Student: The target is the HigA-family addiction module antidote protein from Corynebacterium: MLNSLTTTDFIDPVHPGEVLRLEFLDGFELSGQALAEAIHVPAEVVDDLVKERRGLDADLAIRLARFFSTTEAFWMNLQSNYDLRVGRKVLGDSINDIAPLESA

The starting nanobody, numbered sequentially along its chain, is: EVQLVESGGGLVQPGGSLRLSCTASGMSHVPGPMGWYRQAPGNQRELAATILVSILISYADSVKGRFTISRDKNTVYLQMNSLKPEDTAVYYCHLEPLNPRLPEPYYWGQGTQVTVSS

This is the structural model for those sequences.
């Protein structure tokens, strides 16, 4: 179920904060301040995440999963997918210098 | 209980357009991807398009550039342009909740027939 979301063909790298803002905060009509209070973090932690100034770590993934009744993996997979998409863009064609084991 | 109500199917000539819509009702906001699967006669049901919010979008290769999925809260739309006979199928709306405690892992509409024929 949730694995299909994290393995879908998303074209652009999407920061977990954008998903939090659009699917959860806007969807439930919930402010970032109210979320921060509900999950017991400083308001700036949620603000930084929503503005894409920080990543989503395990601590936040656990808190968000509890509050929104998702899996913890949903949140961690969003961050992993983002990191891989950004990382591939940074590496570019240089990754082709690594031959797969069967080719090496 | 979540119910998915589809509309917009029909008969259209090749090159024509149709717009499907699907509304999730019966509950408040249910976070999760929504989208469209299609099933042609004698084939397996296959993904056409999915969307989470307005930005996490995926299309089957066979429809890229011709179909556009969009979402407004609990209603999802599929704009189908440049329709071809091979697009003929029953189109099913679906919702995959992110909350695993809900009783159903997937919710499906009843399906709407799209027929592309000259």

Tutor: All structures and outcomes here are computed rather than measured, with each effect judged by comparing predicted interfaces.

Student: What happens if the binder takes histidine 29 to tyrosine and tyrosine 106 to aspartate?

Tutor: Predicted affinity decreases sharply from the starting design, our reference. In CDR1, His29 hydrogen-bonds to the backbone of target Glu23 and rests against Gly27 and Phe28, while Tyr106 in CDR3 only grazes target Met1. The mutant has no reliable pose, and neither swap can be singled out.

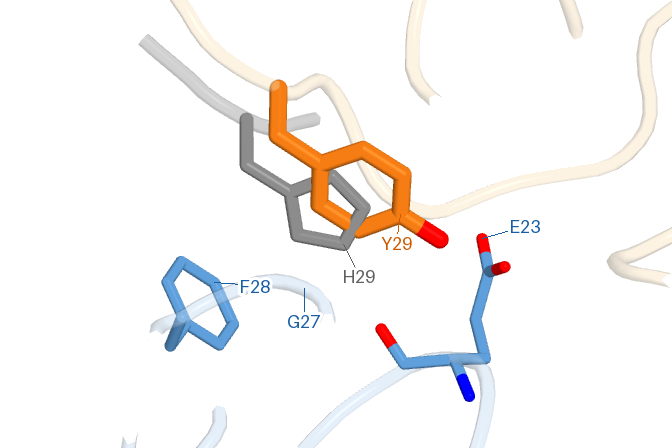
Histidine 29 to tyrosine, laid onto the reference pose by Glu23, Gly27 and Phe28, with the old side chain gray, the new orange and the target blue. Dashes in these pictures mark polar contacts in a single prediction; the text goes by what most predictions agree on, which may be fewer bonds.

Student: And valine 53 to isoleucine, in CDR2?

Tutor: That brings a large predicted loss. Val53 sits against target Leu22 and Glu23. Isoleucine adds just one carbon, yet the mutant cannot be placed with confidence, so the contacts offer no explanation.

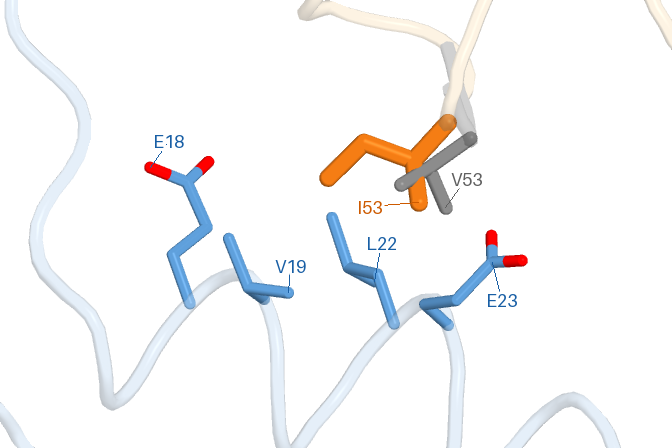
Valine 53 to isoleucine near target Glu18, Val19, Leu22 and Glu23.

Student: What about histidine 29 to tyrosine together with valine 53 to isoleucine?

Tutor: Predicted binding is reduced. The pose shifts, leaving Tyr29 against only target Phe28 and Ile53 against only Glu23. Binder Pro31 also leaves Glu23, and Leu98 leaves Phe24. That thinner packing may account for the loss.

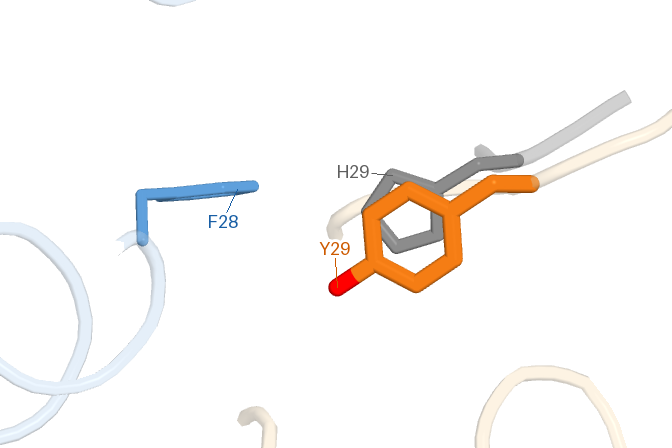
Histidine 29 to tyrosine by target Phe28, with the old binder laid onto the new pose.

Student: How do leucine 56 to arginine and leucine 98 to isoleucine fare?

Tutor: The modelled interaction gets much weaker, with no dependable pose. Leu56 in CDR2 lies on target Phe10 and Val14, and Leu98 in CDR3 on Phe24 and Phe74. A charge may suit the first greasy patch poorly, but the second swap could also contribute.

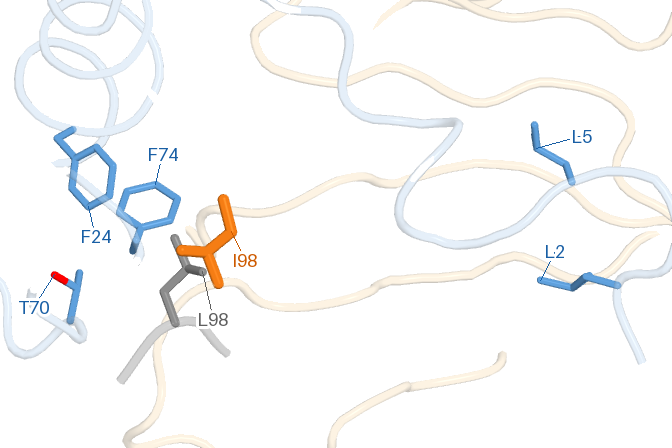
Leucine 98 to isoleucine among target Leu2, Leu5, Phe24, Thr70 and Phe74.

Student: Suppose we take glycine 32 to serine and serine 58 to asparagine.

Tutor: Predicted affinity decreases, and the placement is uncertain. Gly32 in CDR1 hydrogen-bonds through its backbone to target Glu23, whereas Ser58 in CDR2 just brushes Asp9. A side chain at 32 might disturb that bond, though the pair cannot establish this.

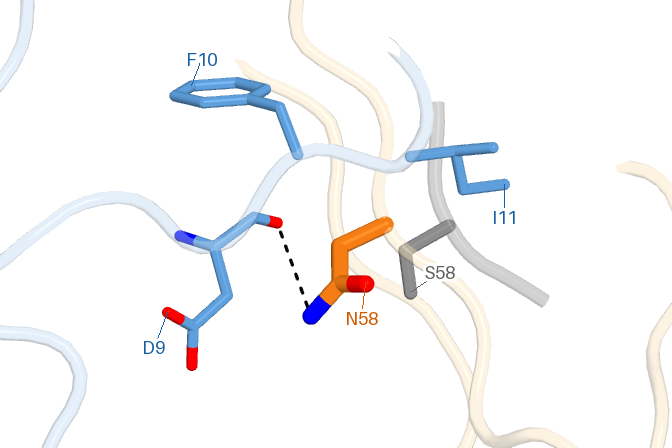
Serine 58 to asparagine near target Asp9, Phe10 and Ile11.

Student: What does proline 33 to isoleucine do in CDR1?

Tutor: Predicted binding is essentially unchanged. Both side chains lie against target Leu5, so either nonpolar shape seems adequate. The reference keeps proline.

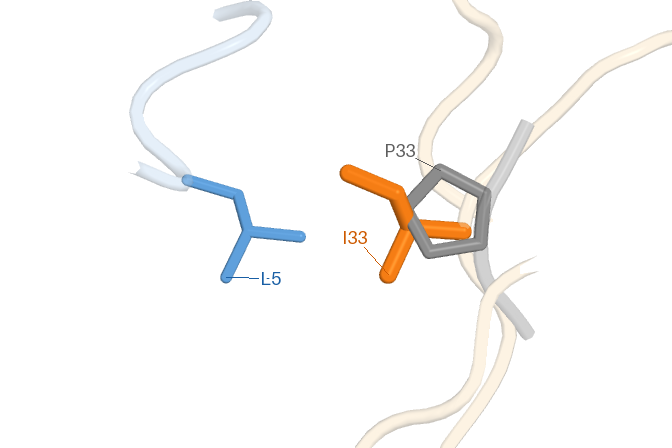
Proline 33 to isoleucine beside target Leu5.

Student: And valine 30 to isoleucine with serine 58 to asparagine?

Tutor: This is a predicted gain, and the mutant becomes the reference. Ile30 in CDR1 skims target Glu23, as valine does. Asn58 lightly touches Ser4 and Ile11 as well as Asp9. Such faint contacts hardly explain the gain, and neither swap can claim it alone.

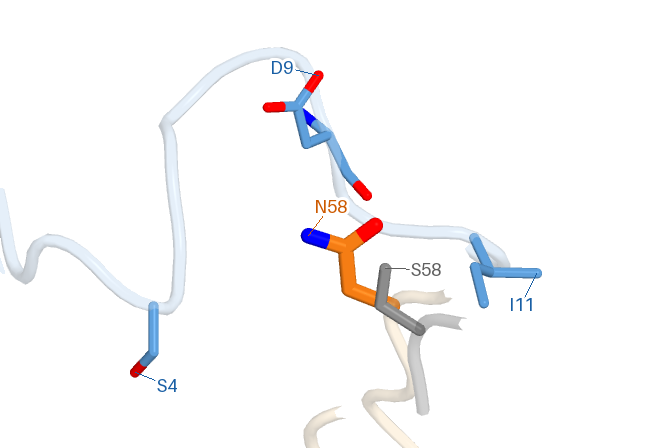
Serine 58 to asparagine near target Ser4, Asp9 and Ile11.

Student: What about histidine 29 to tyrosine by itself?

Tutor: Predicted affinity decreases steeply. His29's hold on the target's Glu23 backbone, Gly27 and Phe28 gives way to an unresolved pose. The larger ring may be harder to seat in this background.

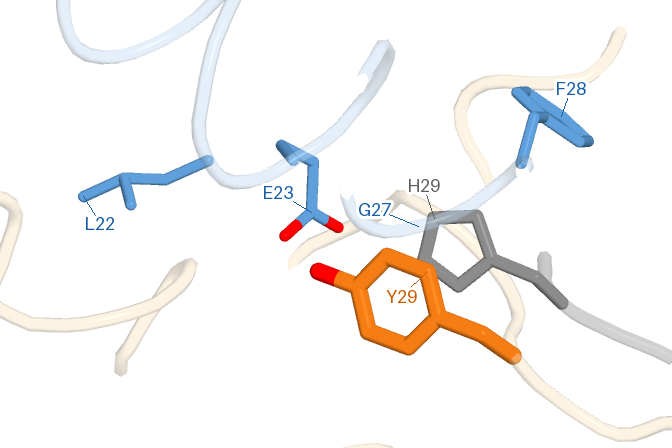
Histidine 29 to tyrosine, laid onto the reference pose by target Leu22, Glu23, Gly27 and Phe28.

Student: How does isoleucine 57 to threonine turn out?

Tutor: Predicted binding is greatly reduced. Ile57 in CDR2 has only glancing contact with target Asp9 and Ile11. Thr57 has no consistent partner, and the binder adopts a different pose. Perhaps isoleucine supports the loop's shape, since its target contacts seem too slight to explain this.

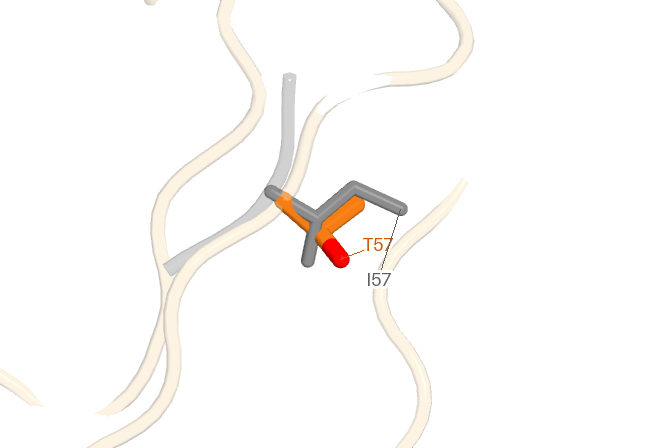
Isoleucine 57 to threonine, with the old binder laid onto the new pose and no target residue near enough to draw.

Student: And proline 31 to phenylalanine?

Tutor: The predicted loss is large, and no convincing pose emerges. Pro31 nestles against target Glu23, Phe24 and Phe28. Phenylalanine might seem a match for those aromatic rings, but it is bulkier and gives up proline's backbone restraint, either of which could matter.

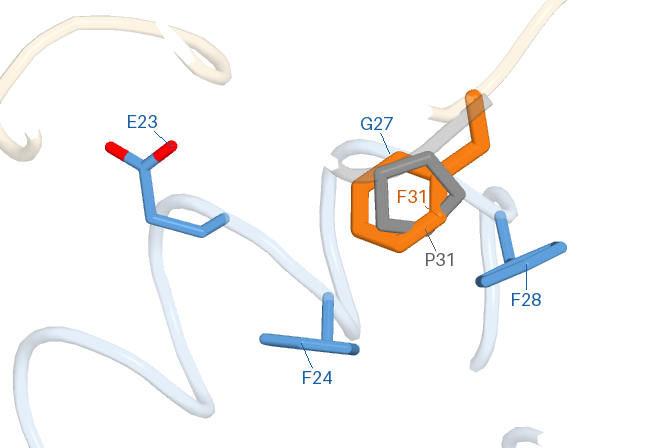
Proline 31 to phenylalanine by target Glu23, Phe24, Gly27 and Phe28.

Student: What do histidine 29 to tyrosine and valine 53 to isoleucine do on this reference?

Tutor: The modelled interaction gets far weaker. Tyr29 keeps histidine's contacts and adds packing and hydrogen bonding with target Glu23. Ile53 stays on Leu22 and Glu23, and its backbone bonds to Glu23. Binder Lys73 gains a hydrogen bond to the Asp26 backbone and a salt bridge with Glu29. Pro31 does lose Glu23, but overall these richer contacts don't explain the outcome.

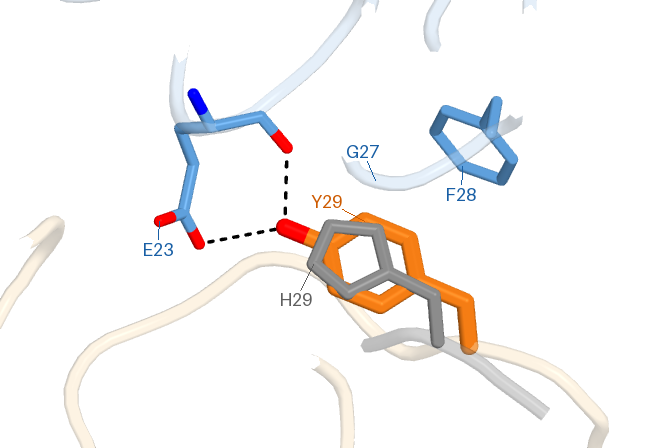
Histidine 29 to tyrosine by target Glu23, Gly27 and Phe28.

Student: What about histidine 29 to serine with glutamate 96 to glycine?

Tutor: Predicted affinity decreases heavily, with no trustworthy pose. Serine lacks the ring that covers target Gly27 and Phe28. Glu96 only brushes target Asn3 in this reference, but glycine could loosen CDR3. Either swap may be responsible.

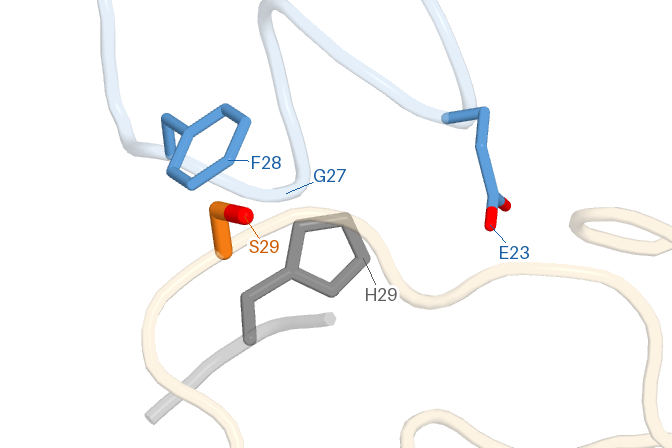
Histidine 29 to serine, laid onto the reference pose by target Glu23, Gly27 and Phe28.

Student: And valine 53 to lysine with asparagine 58 to arginine?

Tutor: Predicted binding is strongly reduced. Val53 lies on target Leu22 and Glu23, and Asn58 skims Ser4, Asp9 and Ile11. Positive charges near those acids sound attractive, yet the mutant finds no clear placement. Lysine may be a poor substitute for compact nonpolar packing, though its effect isn't isolated.

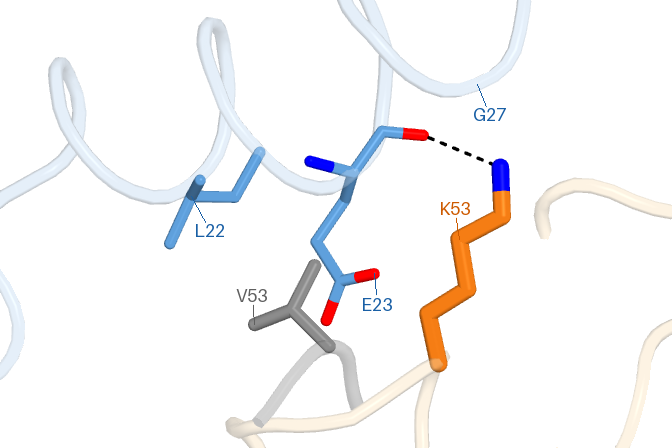
Valine 53 to lysine near target Leu22, Glu23 and Gly27.

Student: How about isoleucine 55 to threonine and proline 100 to isoleucine?

Tutor: Predicted affinity increases, making this the new reference. In CDR2, Ile55 rests on target Val14, Glu18 and Leu22, whereas Thr55 hydrogen-bonds to Glu18. In CDR3, Ile100 keeps proline's contact with target Thr70 and adds a backbone-to-backbone hydrogen bond with Ser69. Binder Arg101 also bonds to and leans on Ser69, which Asn99 leaves. A hydroxyl suits a carboxylate, and replacing proline frees a backbone NH, so both swaps plausibly help.

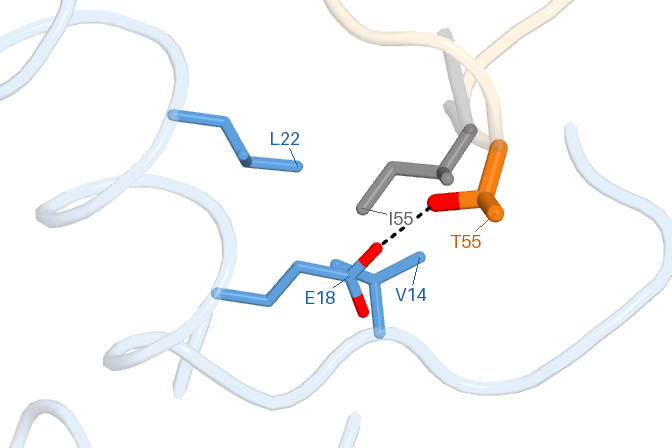
Isoleucine 55 to threonine near target Val14, Glu18 and Leu22.

Student: What does histidine 29 to tyrosine do in this setting?

Tutor: Predicted binding is about unchanged, so histidine stays. Tyr29 preserves the contacts with the target's Glu23 backbone, Gly27 and Phe28, adding packing and hydrogen bonding with Glu23. Binder Lys73 forms a salt bridge with target Glu29. Tyrosine can apparently fit here, but its extra contacts bring no advantage.

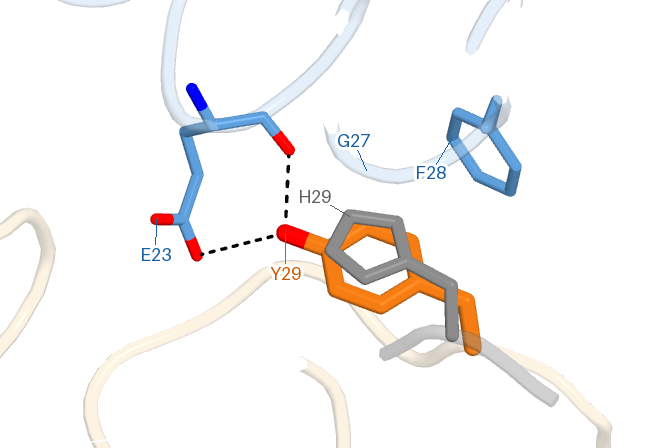
Histidine 29 to tyrosine beside target Glu23, Gly27 and Phe28.

Student: And valine 53 to isoleucine on this reference?

Tutor: The modelled interaction gets stronger, and the swap is carried forward. Where valine touches target Leu22 and Glu23, Ile53 lies against Glu18, Val19 and Leu22. Binder Glu96 also gains contact with target Met1. The same swap gives a large predicted loss in the starting design, so context matters. Perhaps the smaller Thr55 leaves room for it, although other positions differ too.

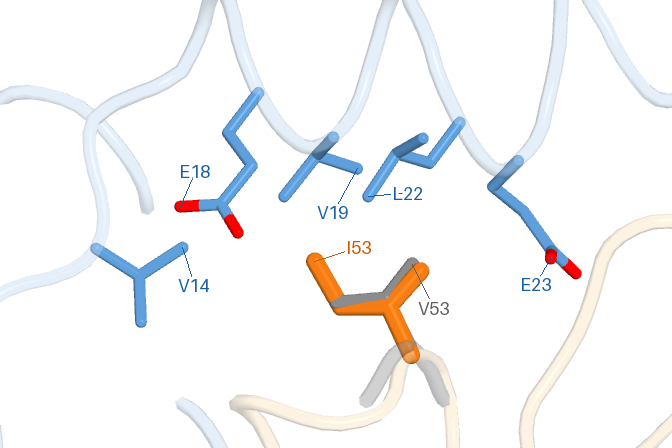
Valine 53 to isoleucine among target Val14, Glu18, Val19, Leu22 and Glu23.

Student: What about asparagine 58 to tyrosine with leucine 98 to isoleucine?

Tutor: That gives a predicted loss, so the reference stands. Position 58 trades a faint touch on target Ser4 for faint ones on Leu5 and Thr8. Ile98 retains leucine's partners, Leu2, Phe24 and Phe74, and adds Thr70. Its different branching might fit less well, but the contacts reveal no clear cause.

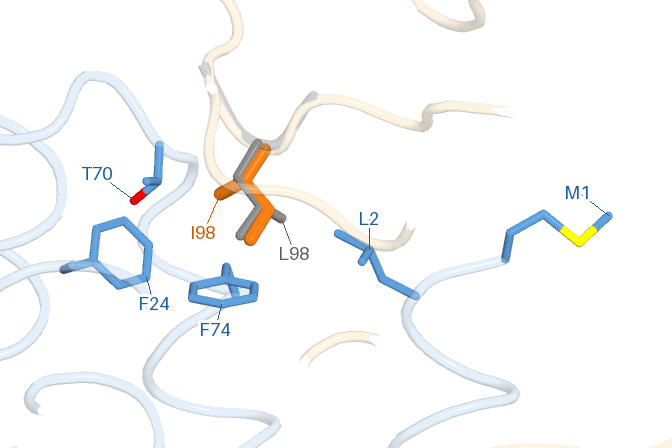
Leucine 98 to isoleucine among target Met1, Leu2, Phe24, Thr70 and Phe74.

Student: Which design is best overall?

Tutor: The one carrying Ile30, Ile53, Thr55, Asn58 and Ile100, whose predicted binding is greatly improved over the start, with a confidently modelled interface: EVQLVESGGGLVQPGGSLRLSCTASGMSHIPGPMGWYRQAPGNQRELAATILISTLINYADSVKGRFTISRDKNTVYLQMNSLKPEDTAVYYCHLEPLNIRLPEPYYWGQGTQVTVSS

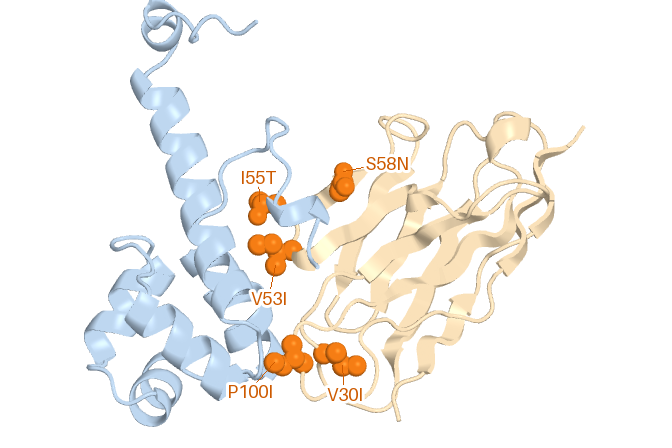
The final complex, with the target pale blue, the binder pale orange and side chains that differ from the start as orange spheres.

Student: So what does this target want from a binder?

Tutor: The predictions favor polar partners around target Glu23: His29 bonding to its backbone, the Gly32 backbone bonding to it, and framework Arg71 supplying a salt bridge. Compact Pro31 lies beside them, on target Phe24 and Phe28.

Nonpolar side chains carry the packing: Leu52 on target Leu5 and Phe74, Leu56 on Leu5 and Val14, and Leu98 on Leu2, Phe24 and Phe74. Ile53 suits Val19 and Leu22, but is favored only once the other retained swaps are present. Those include a hydroxyl at 55 for target Glu18 and a non-proline backbone at 100 for Ser69, which are supported as a pair.

The predictions argue against phenylalanine at 31 and threonine at 57, and tyrosine at 29 is neutral at best. Positive charges at 53, 56 and 58, serine at 29 or 32, and isoleucine at 98 also look unfavorable, though each appears only alongside another swap.